Interviewer: What surface does the binder cover?

Designer: A patch of strands and neighbouring loops on a Sushi domain-containing protein from Mycobacteroides, mixing hydrophobic and charged side chains. The binder is a nanobody. All structures and binding outcomes here are computed, not measured.

Interviewer: The target sequence is: MCFGTGSPPALADTYGVRHFTTPSGNIFCIIVNEWPKPSVRCDLNEATFTPPPRPSTDCHGVWGRSVTMTIGESPAFHCISDWAGGENLFVLKYGDDTKVGPFQCSSGVDGITCVDTTTGRGFRLARQSYEFLR

The starting nanobody, our first reference, is: DVQLQESGGGLVQAGGSLRLSCAASGSTSTLIARGWWRQAPGKEREFVARIKNDGSTKLADSVKGRFTISIDSAENTLALQMNRLKPEDTAVYYCFAMSVFDYWGQGTQVTVSS

Numbering runs sequentially along each chain, without an antibody scheme. What does the mutant with p.Arg50Tyr, p.Val100Phe and p.Phe101Asp do?

Designer: Binder Arg50 forms a salt bridge with target Asp82, Val100 nestles among target Ile30, Val32 and Ser39 to Arg41, and Phe101 touches target Ser39. The modelled interaction gets much weaker, leaving no reliable pose. Lost charge pairing or crowding could be responsible.

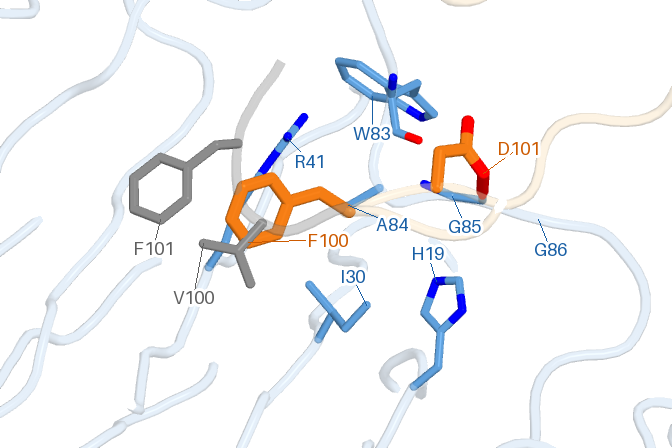
Substitutions p.Val100Phe and p.Phe101Asp near target Ile30 and Arg41, with old side chains gray, new ones orange and target residues blue. Dashes in these pictures mark polar contacts in a single prediction; the text follows the consensus of the predictions, so the two can differ.

Interviewer: What about p.Ser29Asp, p.Ile32Leu and p.Phe101Val?

Designer: Binder Ser29 grazes target Glu34, Ile32 rests on target His19 and Ile30, and Phe101 meets target Ser39. Together these are predicted to impair binding severely, and placement becomes uncertain. The new aspartate may repel Glu34.

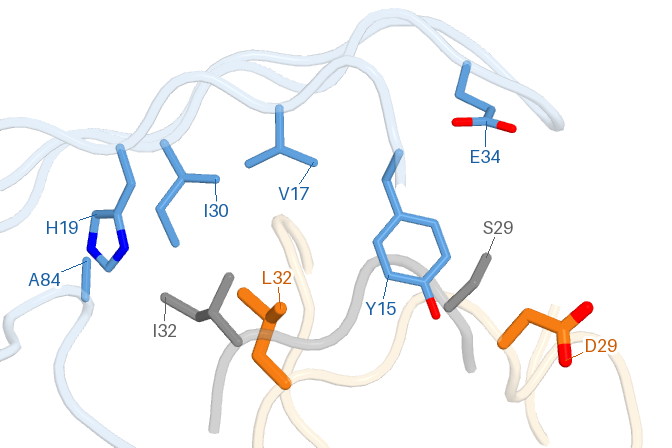
Substitutions p.Ile32Leu and p.Ser29Asp near target His19, Ile30 and Glu34.

Interviewer: And p.Ser29Phe, p.Arg50Phe and p.Asp102Leu?

Designer: Besides Ser29 and Arg50, this replaces binder Asp102, which pairs with target Arg41 and hydrogen-bonds to His78 and Ser81. The modelled interaction weakens sharply, with no dependable pose, plausibly because both salt bridges go.

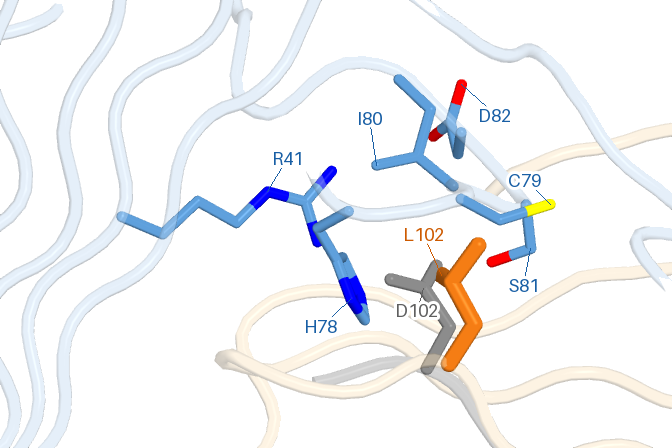
Substitution p.Asp102Leu, overlaid on the reference pose, near target Arg41, His78 and Ser81.

Interviewer: How do p.Thr30Leu and p.Ile32Phe fare?

Designer: In CDR1, Thr30 lies against target Val17, Val32 and Glu34, and Ile32 against His19 and Ile30. The pair is predicted to impair binding. Leu30 only brushes target Val32 and Trp35, while Phe32 loses His19, suggesting that the larger side chains fit poorly.

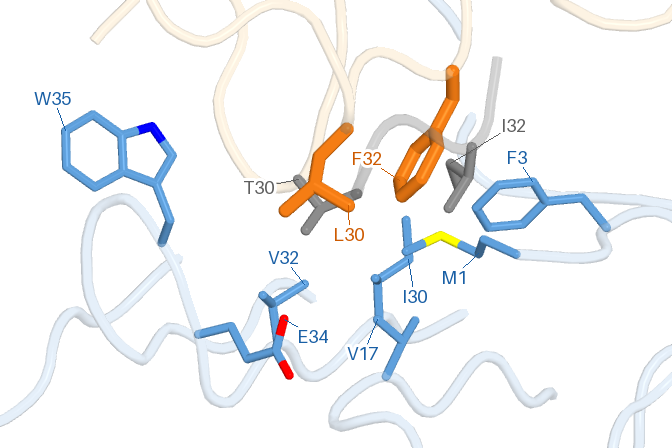
Substitutions p.Ile32Phe and p.Thr30Leu near target Val17, Ile30 and Val32.

Interviewer: What happens with p.Lys52Arg, p.Met98Ile and p.Val100Thr?

Designer: Binder Lys52 bonds to the backbone of target Trp83 and Gly85, Met98 covers target Asp82 to Ala84, and Val100 occupies its strand site. The modelled interaction gets stronger, making this the reference. Arg52 trades Trp83 for contact with Gly86, and Ile98 touches only lightly. Thr100 keeps valine's shape and adds a hydrogen bond to target Ser39, which may help, though no substitution is isolated.

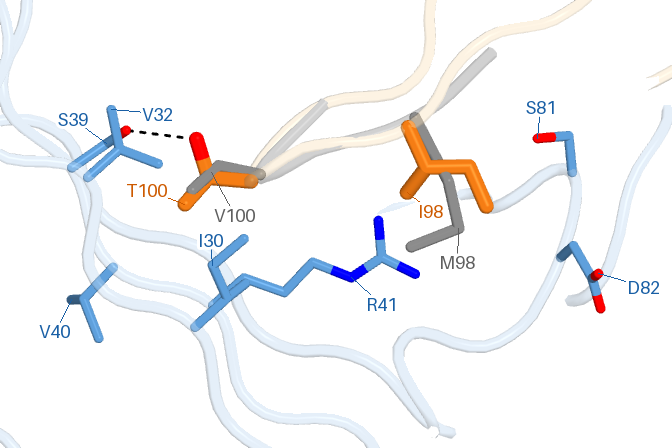
Substitutions p.Val100Thr and p.Met98Ile near target Ser39, Arg41 and Asp82.

Interviewer: Then p.Ser29Glu, p.Ser99Gly and p.Phe101Tyr?

Designer: Binder Ser29 borders target Glu34, Ser99's backbone bonds to target Arg41, and Phe101 now contacts target Ser39, Thr68 and His78. The modelled interaction comes out weaker. Gly99 keeps the backbone bond and Tyr101 adds a hydrogen bond to target Thr70, but Glu29 puts negative charge beside Glu34, a likely cost.

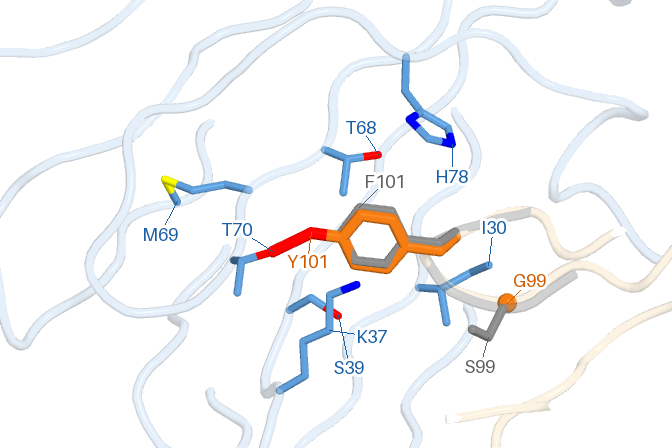
Substitutions p.Phe101Tyr and p.Ser99Gly near target Ser39, Thr68 and Thr70.

Interviewer: What of p.Ser29Tyr with p.Phe101Ser?

Designer: Ser29 again offers little contact, while Phe101 has those three partners. This mutant is predicted to improve binding and becomes the reference. Tyr29 lies against target Val17 and Glu34, whereas Ser101 just skims target Arg41 and His78. The new ring may add packing without charge repulsion, and the old one appears dispensable.

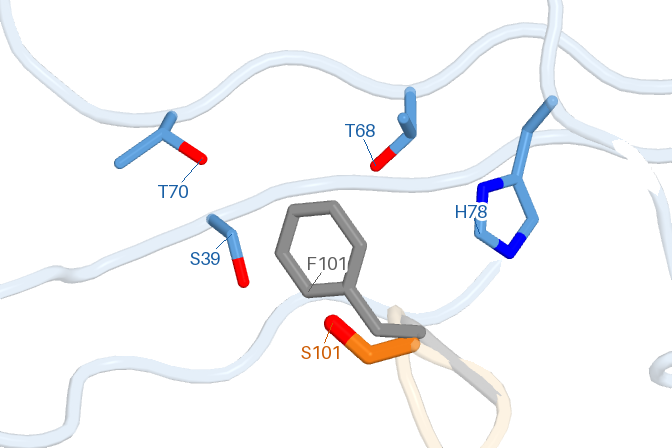
Substitution p.Phe101Ser near target Ser39, Thr68 and His78.

Interviewer: How about p.Ser27Lys, p.Ser101Gln and p.Asp102Tyr?

Designer: Binder Ser27 hydrogen-bonds to target Glu34, Ser101 makes glancing contacts, and Asp102 holds its polar network. Predicted binding is badly impaired, with no trustworthy pose. I suspect the lost aspartate, though the others may contribute.

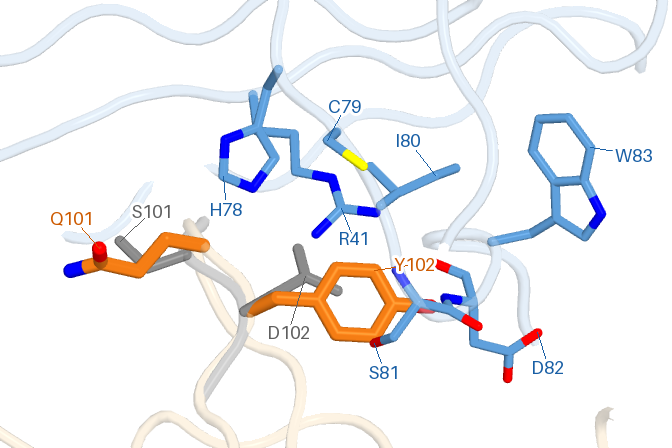
Substitutions p.Asp102Tyr and p.Ser101Gln, overlaid on the reference pose, near target Arg41 and His78.

Interviewer: What does p.Thr100Ile do alone?

Designer: Thr100 sits among the target's strands, bonded to Ser39. The modelled interaction gets far weaker. Ile100 loses that bond and its contacts with target Ile30 and Arg41, while framework Trp37 and Arg45 lose target Ser81 and His60. Since the smaller valine was accommodated, extra bulk probably displaces the binder.

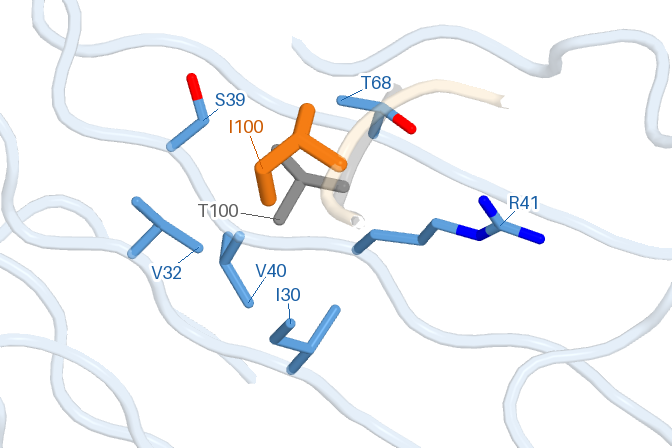
Substitution p.Thr100Ile near target Ile30, Val32, Ser39 and Arg41.

Interviewer: And p.Tyr29Gly, p.Thr30Asn and p.Arg50Ile?

Designer: Binder Tyr29 covers target Val17 and Glu34, Thr30 touches target Val32, and Arg50 pairs with target Asp82. A large impairment of binding is predicted, and no convincing pose emerges. Removing both a ring and a salt bridge could explain it.

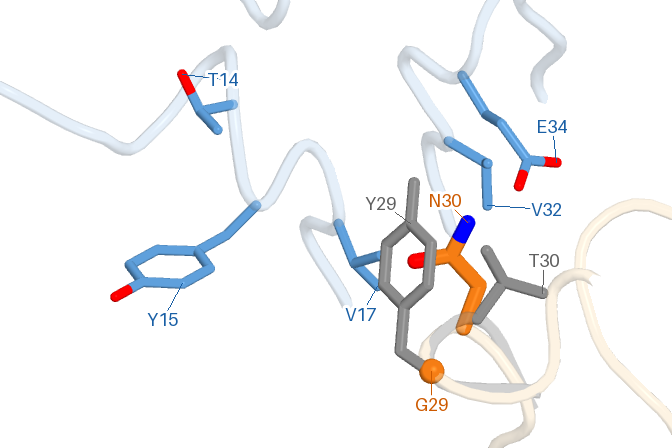
Substitutions p.Thr30Asn and p.Tyr29Gly, overlaid on the reference pose, near target Val17, Val32 and Glu34.

Interviewer: What about just p.Thr30Val?

Designer: Thr30 leans on target Val32. The modelled interaction is essentially unchanged, so the reference stays. Val30 keeps that contact, suggesting that shape matters more here than the hydroxyl.

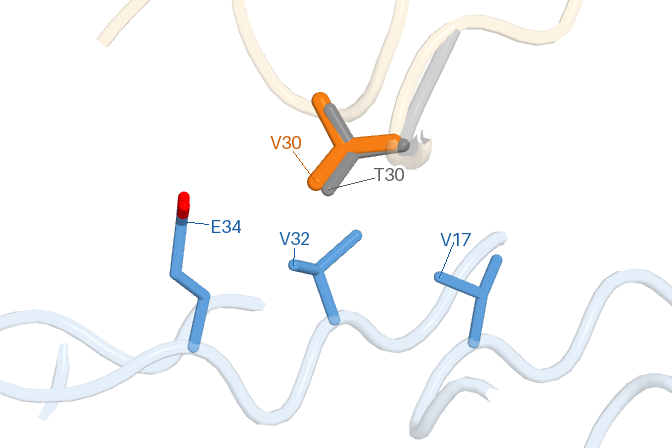
Substitution p.Thr30Val near target Val17, Val32 and Glu34.

Interviewer: Where do p.Ile32Phe, p.Arg50Asn and p.Phe96Tyr lead?

Designer: Binder Ile32 contacts target His19, Ile30 and Ala84, Arg50 pairs with target Asp82, and Phe96 lies over Ser81 and Asp82. The combination is predicted to impair binding. Phe32 trades Ile30 for target Trp83. Asn50 and Tyr96 hydrogen-bond to Asp82, and binder Arg52 takes over the salt bridge but loses its packing on target Gly85 and Gly86. The rearrangement apparently fails to compensate.

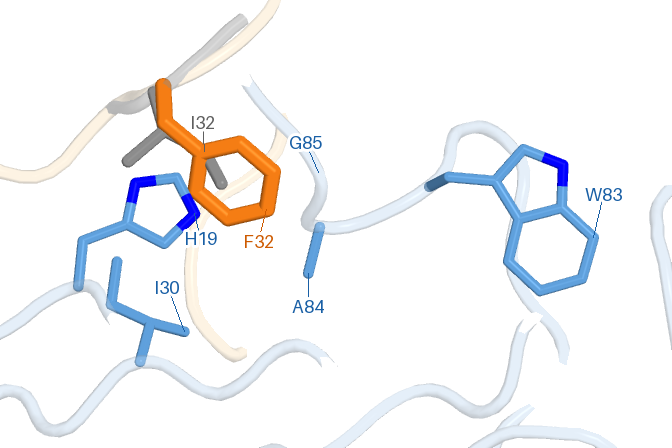
Substitution p.Ile32Phe near target His19, Ile30, Trp83 and Ala84.

Interviewer: And p.Ser101Leu?

Designer: Ser101 scarcely reaches target Arg41 and His78. Predicted binding stays about level, and the reference stands. Leu101 makes the same faint contacts, so this position seems to contribute little.

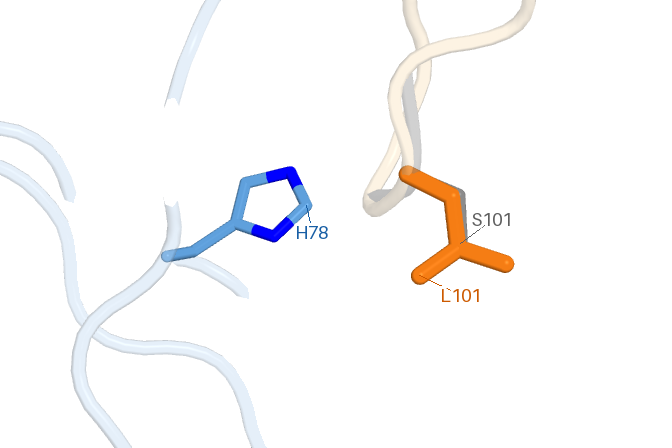
Substitution p.Ser101Leu near target His78.

Interviewer: What follows from p.Arg50Tyr with p.Asp102Gln?

Designer: The original residues pair with target Asp82 and Arg41, respectively. The modelled interaction becomes much weaker, without a credible pose. Both replacements can hydrogen-bond, but presumably that cannot stand in for the charges.

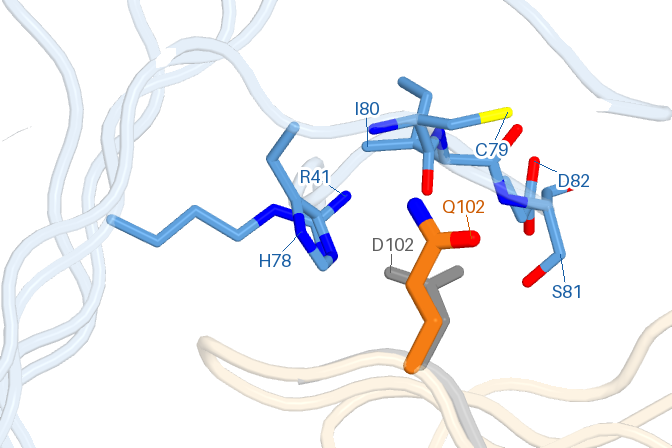
Substitution p.Asp102Gln, overlaid on the reference pose, near target Arg41, His78 and Ser81.

Interviewer: And p.Asp102Ile by itself?

Designer: Asp102 links target Arg41, His78 and Ser81 and rests against Ile80. This single substitution is predicted to impair binding drastically, leaving the pose unresolved. Isoleucine offers neither charge nor side-chain hydrogen bonds, supporting the aspartate's role as an anchor.

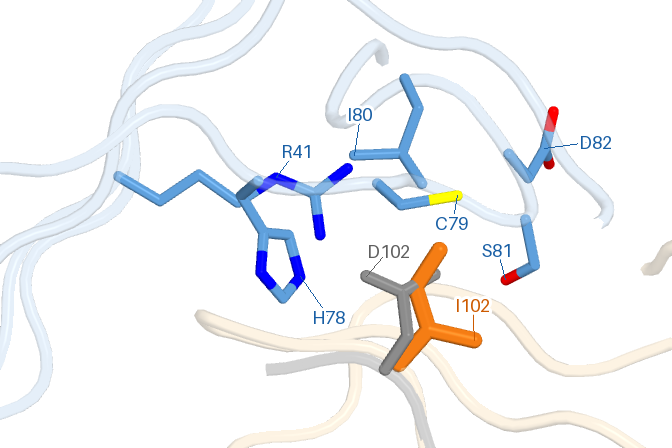
Substitution p.Asp102Ile, overlaid on the reference pose, near target Arg41, His78 and Ser81.

Interviewer: How does p.Phe96Leu fare?

Designer: Phe96 lies over target Ser81 and Asp82. The modelled interaction gets weaker. Leu96 hardly reaches Ser81, binder Trp37 loses its bond to that residue's backbone, and Arg52 shifts toward Asp82. The phenyl ring probably helps seat this loop.

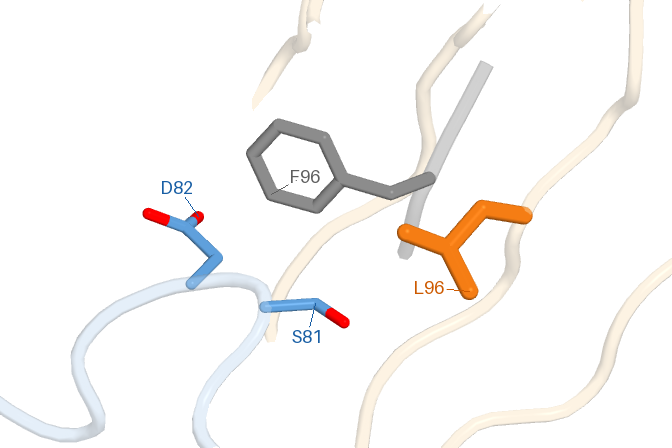
Substitution p.Phe96Leu near target Ser81 and Asp82.

Interviewer: What about p.Ile32Leu alone?

Designer: Ile32 sits against target His19, Ile30 and Ala84. Leucine is predicted to improve binding, and this mutant becomes the reference. Its partners are identical, so the contacts don't explain the gain. The earlier mutant containing it may have suffered from its other substitutions.

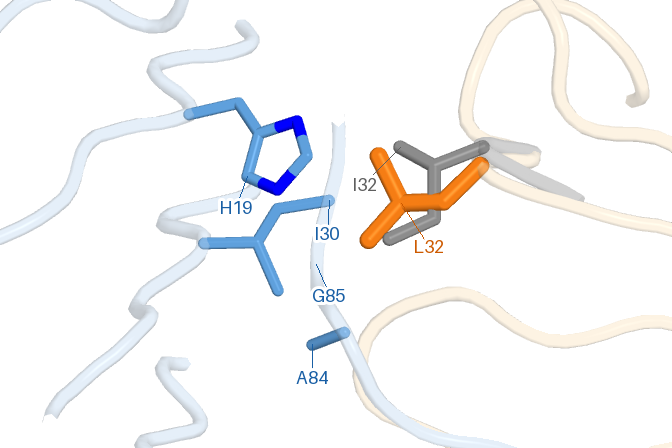
Substitution p.Ile32Leu near target His19, Ile30 and Ala84.

Interviewer: Which design is best overall?

Designer: That one, carrying p.Ser29Tyr, p.Ile32Leu, p.Lys52Arg, p.Met98Ile, p.Val100Thr and p.Phe101Ser. Its modelled interaction is far stronger than the starting design's, and its interface is confidently predicted.

Its sequence is: DVQLQESGGGLVQAGGSLRLSCAASGSTYTLLARGWWRQAPGKEREFVARIRNDGSTKLADSVKGRFTISIDSAENTLALQMNRLKPEDTAVYYCFAISTSDYWGQGTQVTVSS

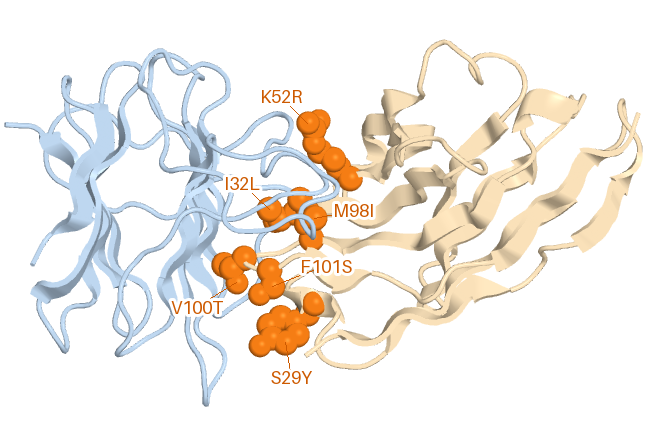
The whole final complex, with the target pale blue, the binder pale orange and side chains differing from the start as orange spheres.

Interviewer: So what does this target want from a binder?

Designer: The predictions favor complementary charges: binder Asp102 against target Arg41, His78 and Ser81, and binder Arg50 against target Asp82, although Arg50 is never replaced alone. They favor a compact threonine at binder position 100 beside target Ser39, phenylalanine at 96 over the Ser81 loop, and leucine at 32 against target His19 and Ile30.

Tyr29 near target Val17 and Glu34, and Arg52 along target Gly85 and Gly86, belong to favored combinations. Binder position 30 accepts threonine or valine, and 101 serine or leucine. The predictions argue against losing Asp102, enlarging residue 100 or shrinking Phe96, and, more tentatively, against removing Arg50, placing phenylalanine at 32 or putting an acidic side chain at 29, beside target Glu34.